# Side-chain replacements in a minibinder against a bacterial transferase

The binder covers a long stretch of a bacterial transferase. At one end is the target's extended C-terminal segment, rich in valine and proline. In the middle lies a largely hydrophobic patch beside a loop carrying tyrosine and lysine, and at the far end are more polar loops near the N-terminus. The 66-residue binder meets this surface with short strands, three helices and an acidic tail.

Target sequence: MANVVIFGTGQMAEVAKFYLDWEGSHKVVAFAVNQEYLREPLKDGLPVVAWEGLESSFSPSQVSLFAPISYKGVNQHRVNKFNEGLDRGYDFISFIHPKAHYYDTPVGRNTFIMEANVIQPHVTIGDNCILWSGNHIGHHTHILDHTFIASHVVVSGGVEIGMRCFIGVNATIRDNVKIGHACVIGAGAIVLSDLPDRAVVPGEKSEVSRLTSDKLRRI

Starting binder: NPDIQELDPGVYVLSEEEYDKFMEIWMNGGNLDDLDDDEDDEELEILLELAERFFGDFDDFFDEED

Modelled complex:
């Protein structure tokens, strides 16, 4: 059982701790935050320690890291902590939910894949990615480092998704599309053509009717 | 007169500077007070309108625990 220090004390850290505890192959021993955000000495009965100088409490030989930081700065914050940890000699675990369906998929370090992901053959997933629940990742798709995929996204076959992308809930990506780096794809967006770096594709919003629900005759 | 390129309907391509401003607006929930004071007001309103399409779902995960 690997001893793990989670970076962060917010909701992503709480979700990560829940899944690690529930699955049971890792032991969370502490949380780490940057010194300027260190508030309480304990969280869930575990130490909260400063990221700066973590080595004096939890050396690289004693623990692995898990830094499940959300998409802040289009994943740049997670990038920074991942690289800092590697530069200081730590390794990172990845967590793949036991109810994800995959076929010896190559998956990088610090990658967090939640339940009900269907990952077809010949997919690769890089370092430092987050895939929330219930996505379909088509065969021969390559997801590059630091990408965040929300839930219920359909990625068809032969797709390439660049580094540090955000893909919102229920987005759909057609086969053989190449998505550049740092793209932001909104909830429900339909991507049918290649995207250059830093493309922003909002989904279409439904209009809110002036008719209230109590005035509908046929639901 | 927006400089933001629309490659196809609903596909916006941002420069690095526009992208950074878009992200700042999105992360601050539309609050422009923290942005540089040398910004074009028309550009900022366009970036605000674009960012508003993304407000909601995962904002609760933006923690300051660094």

All structures and outcomes here come from calculation, and none from experiment. Each candidate is built on, and compared with, the best design so far, called the template. Replacements always refer to binder residues.

1. What does L50M/F62W do? Binder L50 rests against target V200 and P202, and F62 against target Y71 and K72. The candidate is predicted to bind worse. M50 only grazes its partners, W62 loses K72, and binder L14 loses a backbone hydrogen bond to target R198. A poorer fit is plausible at either position, but their effects cannot be separated.

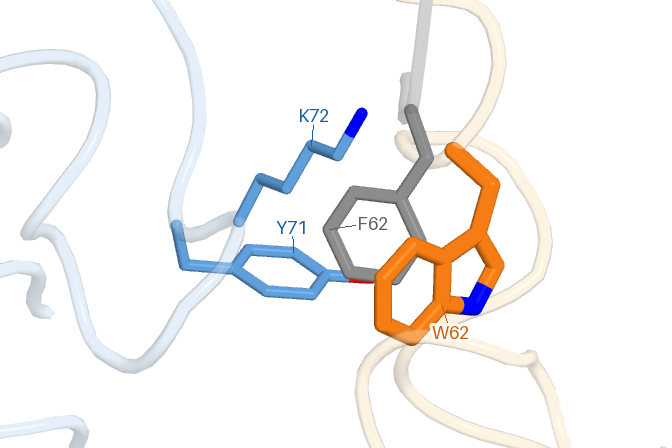
F62W beside target Y71 and K72, with the old side chain gray, the new one orange and target residues blue. Here and below, any dashes link polar atoms that lie close in one sampled model; the text goes by what most predictions agree on, which may be fewer bonds.

2. How does E65D fare, where the tail's glutamate hydrogen bonds to target T9? The calculation finds little difference, so the template stays. The shorter aspartate loses that bond and merely brushes target T9, V33 and Y37, suggesting that the bond contributes little.

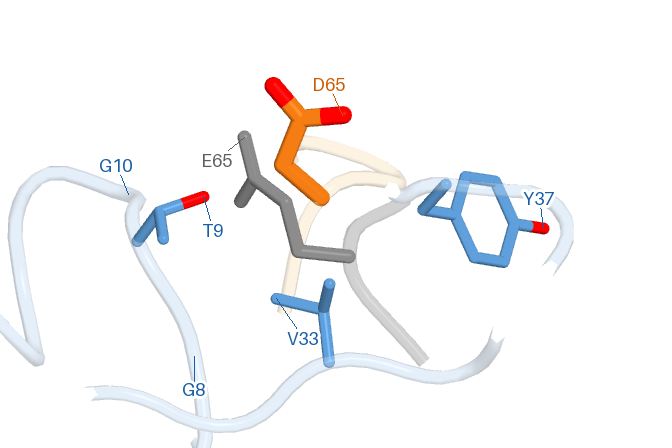
E65D near target T9, V33 and Y37.

3. What about D66Q? The terminal aspartate hydrogen bonds to target N34 and H77 and touches Y37. The replacement is predicted to be harmless, though no improvement. Glutamine trades these contacts for one with target F7, perhaps because a chain end can easily settle elsewhere.

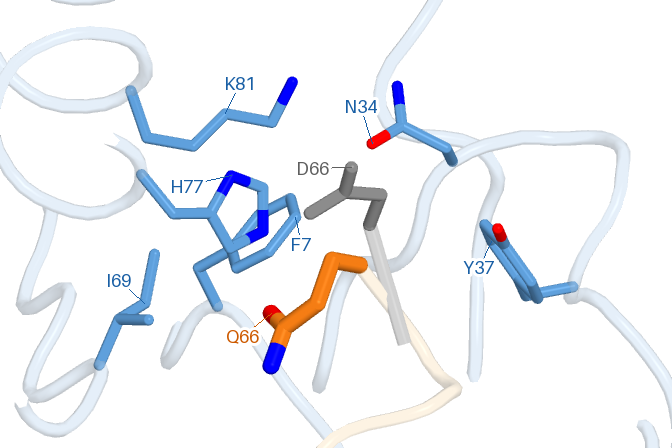
D66Q with target F7, N34, Y37 and H77.

4. What happens with F54I in the second helix? The phenylalanine covers target V184, G186, V200 and P202. This candidate is predicted to bind better and becomes the template. Isoleucine gives up V200, keeps the others and reaches target F166. A compact, branched side chain may fit this hydrophobic patch more comfortably than a ring.

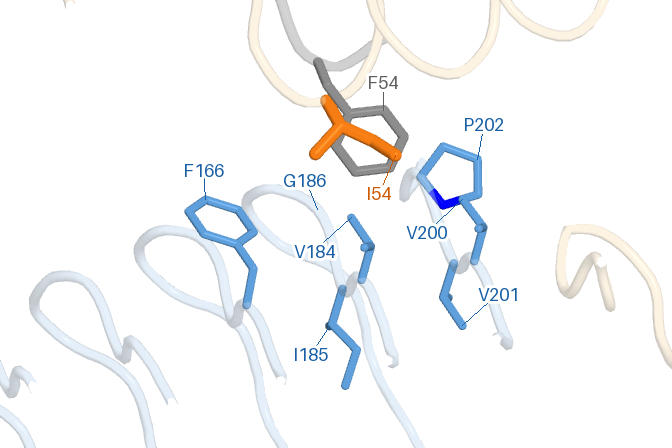
F54I among target F166, V184, G186, V200 and P202.

5. How does M23S affect the first helix, where the methionine lies against target G73? It is computed to be favorable and is carried forward. Serine makes only light contact with target G73, V74 and R164, while binder M27 gains target Q76 and H77. Removing bulk may let the helix settle against this loop.

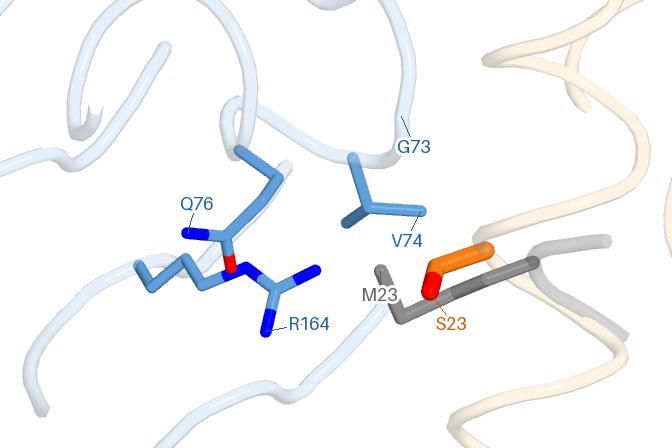
M23S near target G73, V74 and R164.

6. What follows from Y12V in the binder's second strand? The tyrosine pairs through its backbone with target V200 and lays its side chain against P202. Predicted binding is much worse. Valine preserves the backbone bond but loses P202, and binder F22 loses target V200. Aromatic rings stack well on proline, so the missing ring is the likely cause.

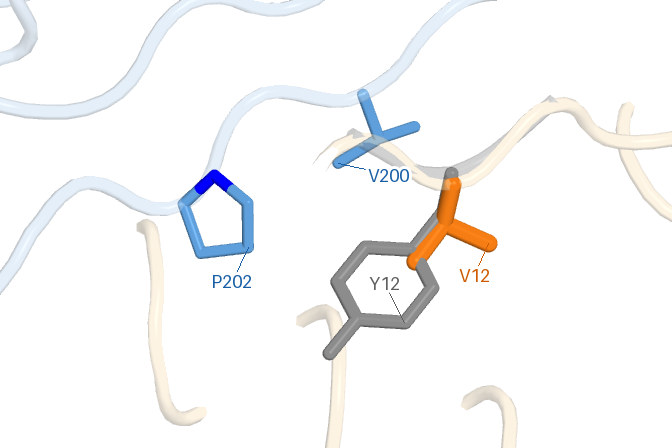
Y12V beside target V200 and P202.

7. How does F22L/F55Y compare with the template? Binder F22 contacts target V184 and V200, and F55 contacts target Y71. The pair is disfavored by the calculation. L22 scarcely reaches the valines, while Y55 keeps Y71, and new hydrogen bonds from binder S23 to target G73 and R164 do not compensate. The smaller leucine or the added hydroxyl could be responsible.

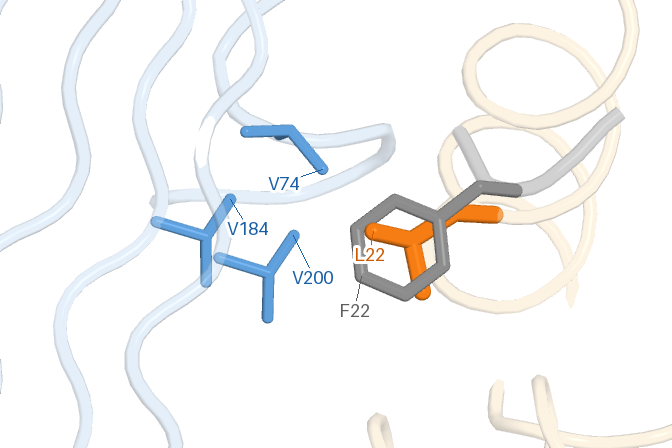
F22L with target V74, V184 and V200.

8. What is the effect of Y19F/W26L? Binder Y19 touches target A182 and R198 and hydrogen bonds to the A182 backbone, while W26 sits against target G73. Together the replacements are expected to help, and both enter the template. F19 loses the hydrogen bond but adds target V74 and R164, and L26 keeps G73. Binder S23 now hydrogen bonds to the target's G73 backbone and R164, although F22 leaves target V184 and V200. The trimmed helix may sit better, but neither replacement can be credited alone.

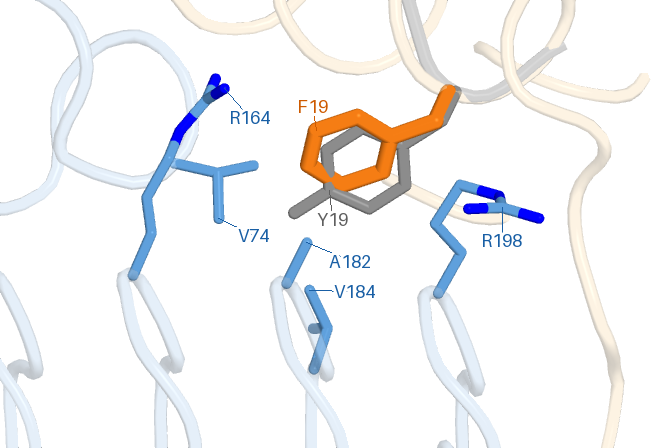
Y19F among target V74, R164, A182 and R198.

9. What does V13Q/F19W bring? Binder V13 touches target P196, and F19 lies among target V74, R164, A182 and R198. Predicted binding is about the same, and neither replacement is kept. Q13 retains P196 and adds a hydrogen bond to the target's D197 backbone, while W19 exchanges R164 for V184. Both sites seem to have room for alternatives, unless opposing effects cancel.

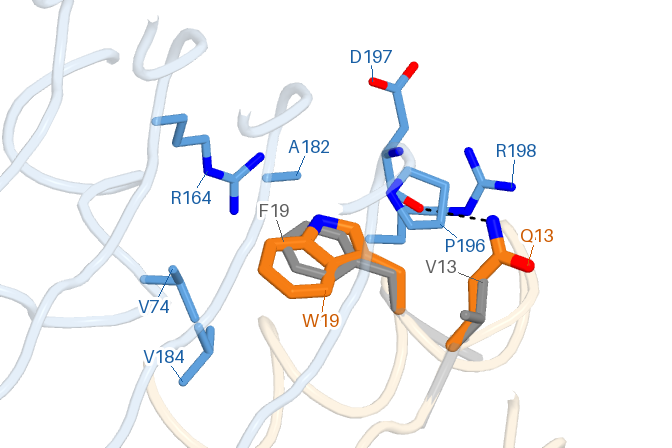
F19W and V13Q with target V74, A182, V184, P196, D197 and R198.

10. How does R53S turn out, given that the arginine leans on target P202? The calculation is indifferent to it. Serine hardly reaches the proline, which suggests that this contact, unlike the one from binder Y12, is dispensable.

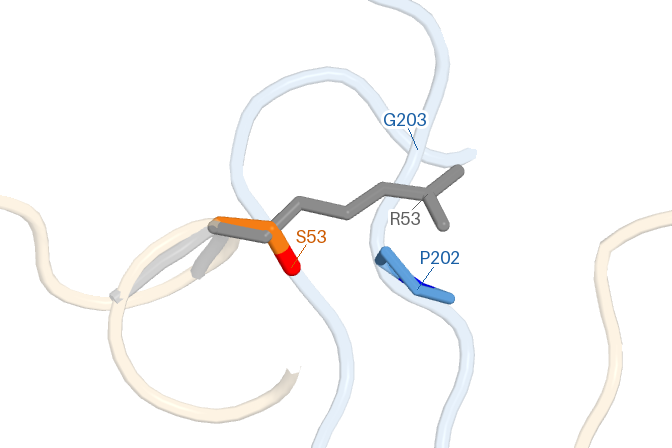
R53S beside target P202 and G203.

11. What does M27D do at the end of the first helix? The methionine spans target K72, G73, Q76 and H77. The replacement is expected to hurt. Aspartate keeps K72 and hydrogen bonds to the G73 backbone, but loses Q76 and H77, and binder S23 loses its bond to target R164. A short, charged group probably cannot cover the surface that methionine does, even with a lysine nearby.

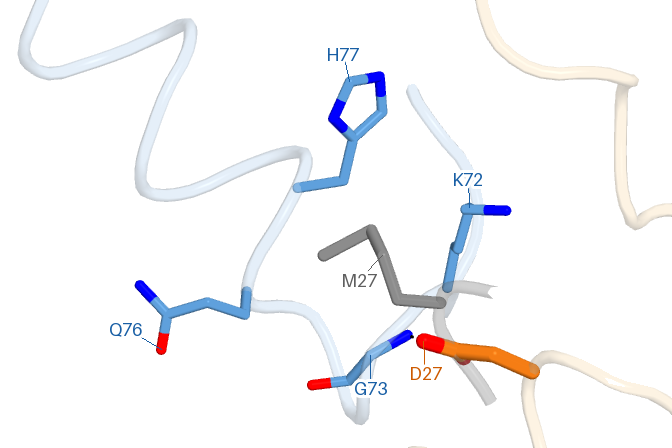
M27D with target K72, G73, Q76 and H77.

12. What comes of G56E, at a loop glycine with no lasting contact to the target? The computed effect is neutral. Glutamate also stays clear of the target, and its charge probably faces solvent.

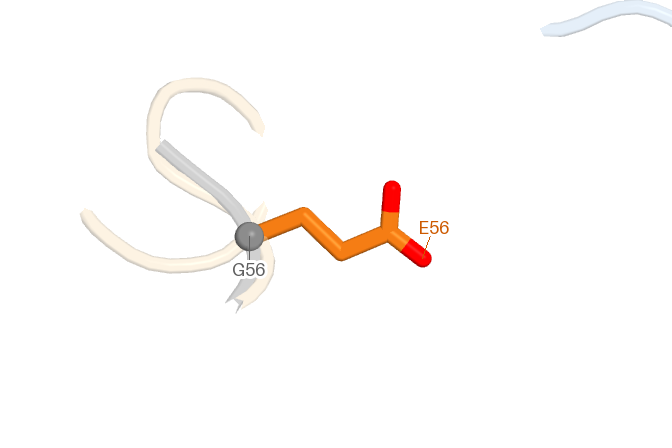
G56E, with no target residue close enough to draw.

13. How does S15T/D66Q perform? Binder S15 skims target R198, while D66 in this template touches target F7 and V33 and hydrogen bonds to N34 and H77. No real change in binding is predicted. T15 stays just as peripheral, and Q66 keeps only the backbone bond to N34, again suggesting that the terminal side chain matters little.

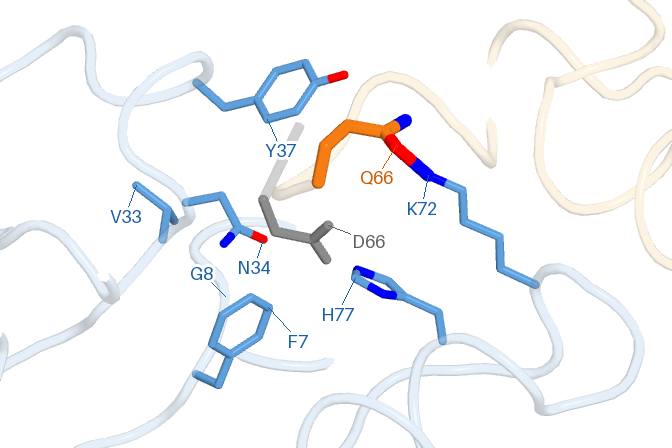
D66Q near target F7, V33, N34 and H77.

14. And R53S/D66Q? The arginine contacts target P202, and the aspartate target F7, V33, N34 and H77. The combination is computed to be on a par with the template. S53 largely lets go of P202, while Q66 keeps F7 and N34 and hydrogen bonds to the backbone of target G8 and T9. The tail appears to have several comparable arrangements.

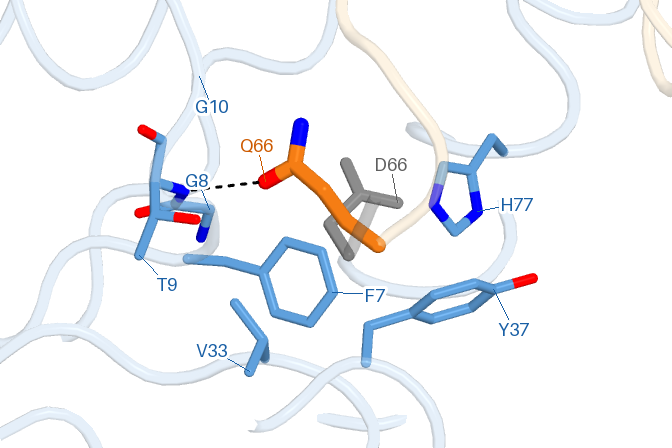
D66Q with target F7, G8, T9 and H77.

15. What does E65D do in this template, where the glutamate touches target Y37? It is predicted to be harmless but is not adopted. Aspartate keeps Y37, and the backbone of binder E64 gains a hydrogen bond to target K72. Side-chain length seems unimportant here.

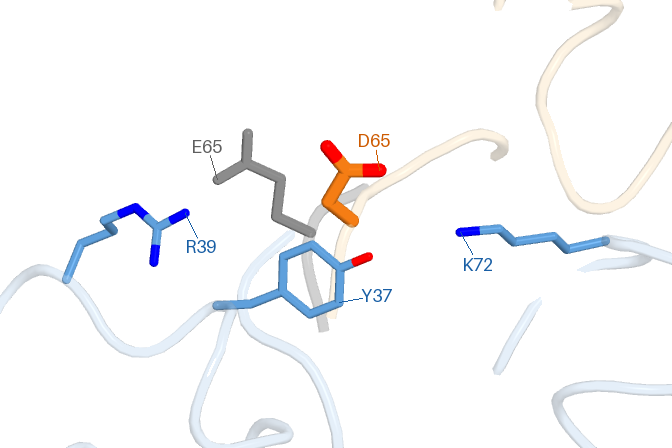
E65D near target Y37, R39 and K72.

16. What about D60M in the third helix, where the aspartate has no regular target partner? The calculation neither favors nor disfavors it. Methionine just brushes target Q11, probably burying too little surface to matter.

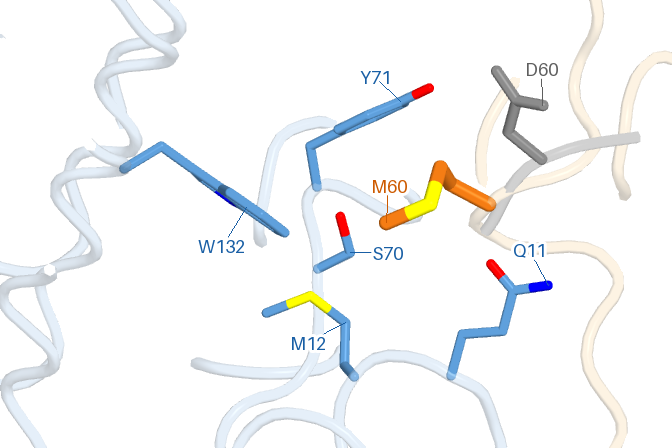
D60M near target Q11, M12 and Y71.

17. How does M27D/R53S fare? Binder M27 covers target K72, G73, Q76 and H77, and R53 touches target P202. This candidate is predicted to bind worse. D27 contacts only H77, with a hydrogen bond, and S53 lies at the fringe of target P202 and K205. Since R53S alone was neutral and M27D alone unfavorable, losing the methionine is the likely cause.

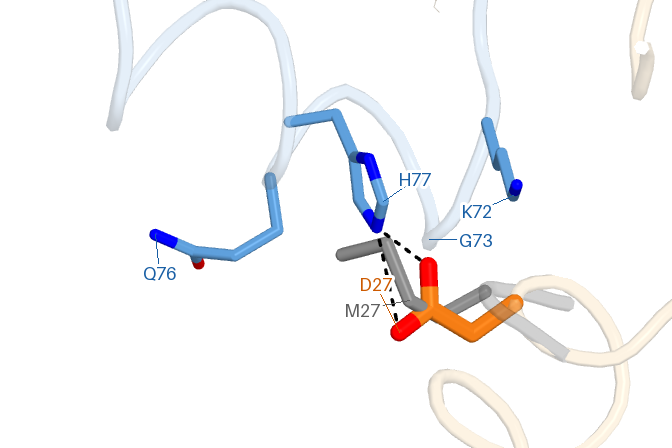
M27D beside target K72, G73, Q76 and H77.

The best design carries Y19F/M23S/W26L/F54I. It is predicted to bind far better than the starting binder, and its interface is modelled with confidence.

Final binder: NPDIQELDPGVYVLSEEEFDKFSEILMNGGNLDDLDDDEDDEELEILLELAERIFGDFDDFFDEED

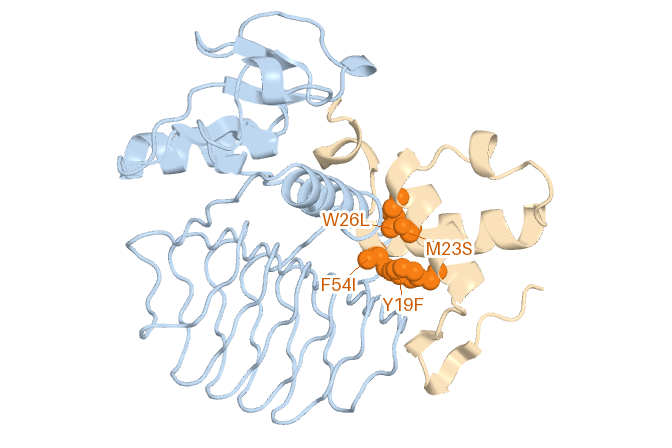
The final complex, with the target pale blue, the binder pale orange and the side chains that differ from the start shown as orange spheres.

Along the target's C-terminal segment, the predictions favor backbone pairing from binder Y12 and L14 to target V200 and R198, with a ring at position 12 to cover target P202. On the hydrophobic patch around target V184, they prefer isoleucine to phenylalanine at binder position 54.

Facing the target loop from Y71 to V74, the favored first helix has a small serine at 23, able to hydrogen bond to target G73 and R164, and a long, uncharged methionine at 27. Phenylalanine at 19 and leucine at 26 are favored as a pair. Binder F22, L50, F55 and F62 are best retained, although the evidence comes only from paired replacements.

The calculations argue most strongly against trading Y12 for a small side chain, and also against aspartate at 27. Binder positions 53, 56, 60, 65 and 66 tolerate the replacements tried, and new hydrogen bonds from the tail bring no predicted gain.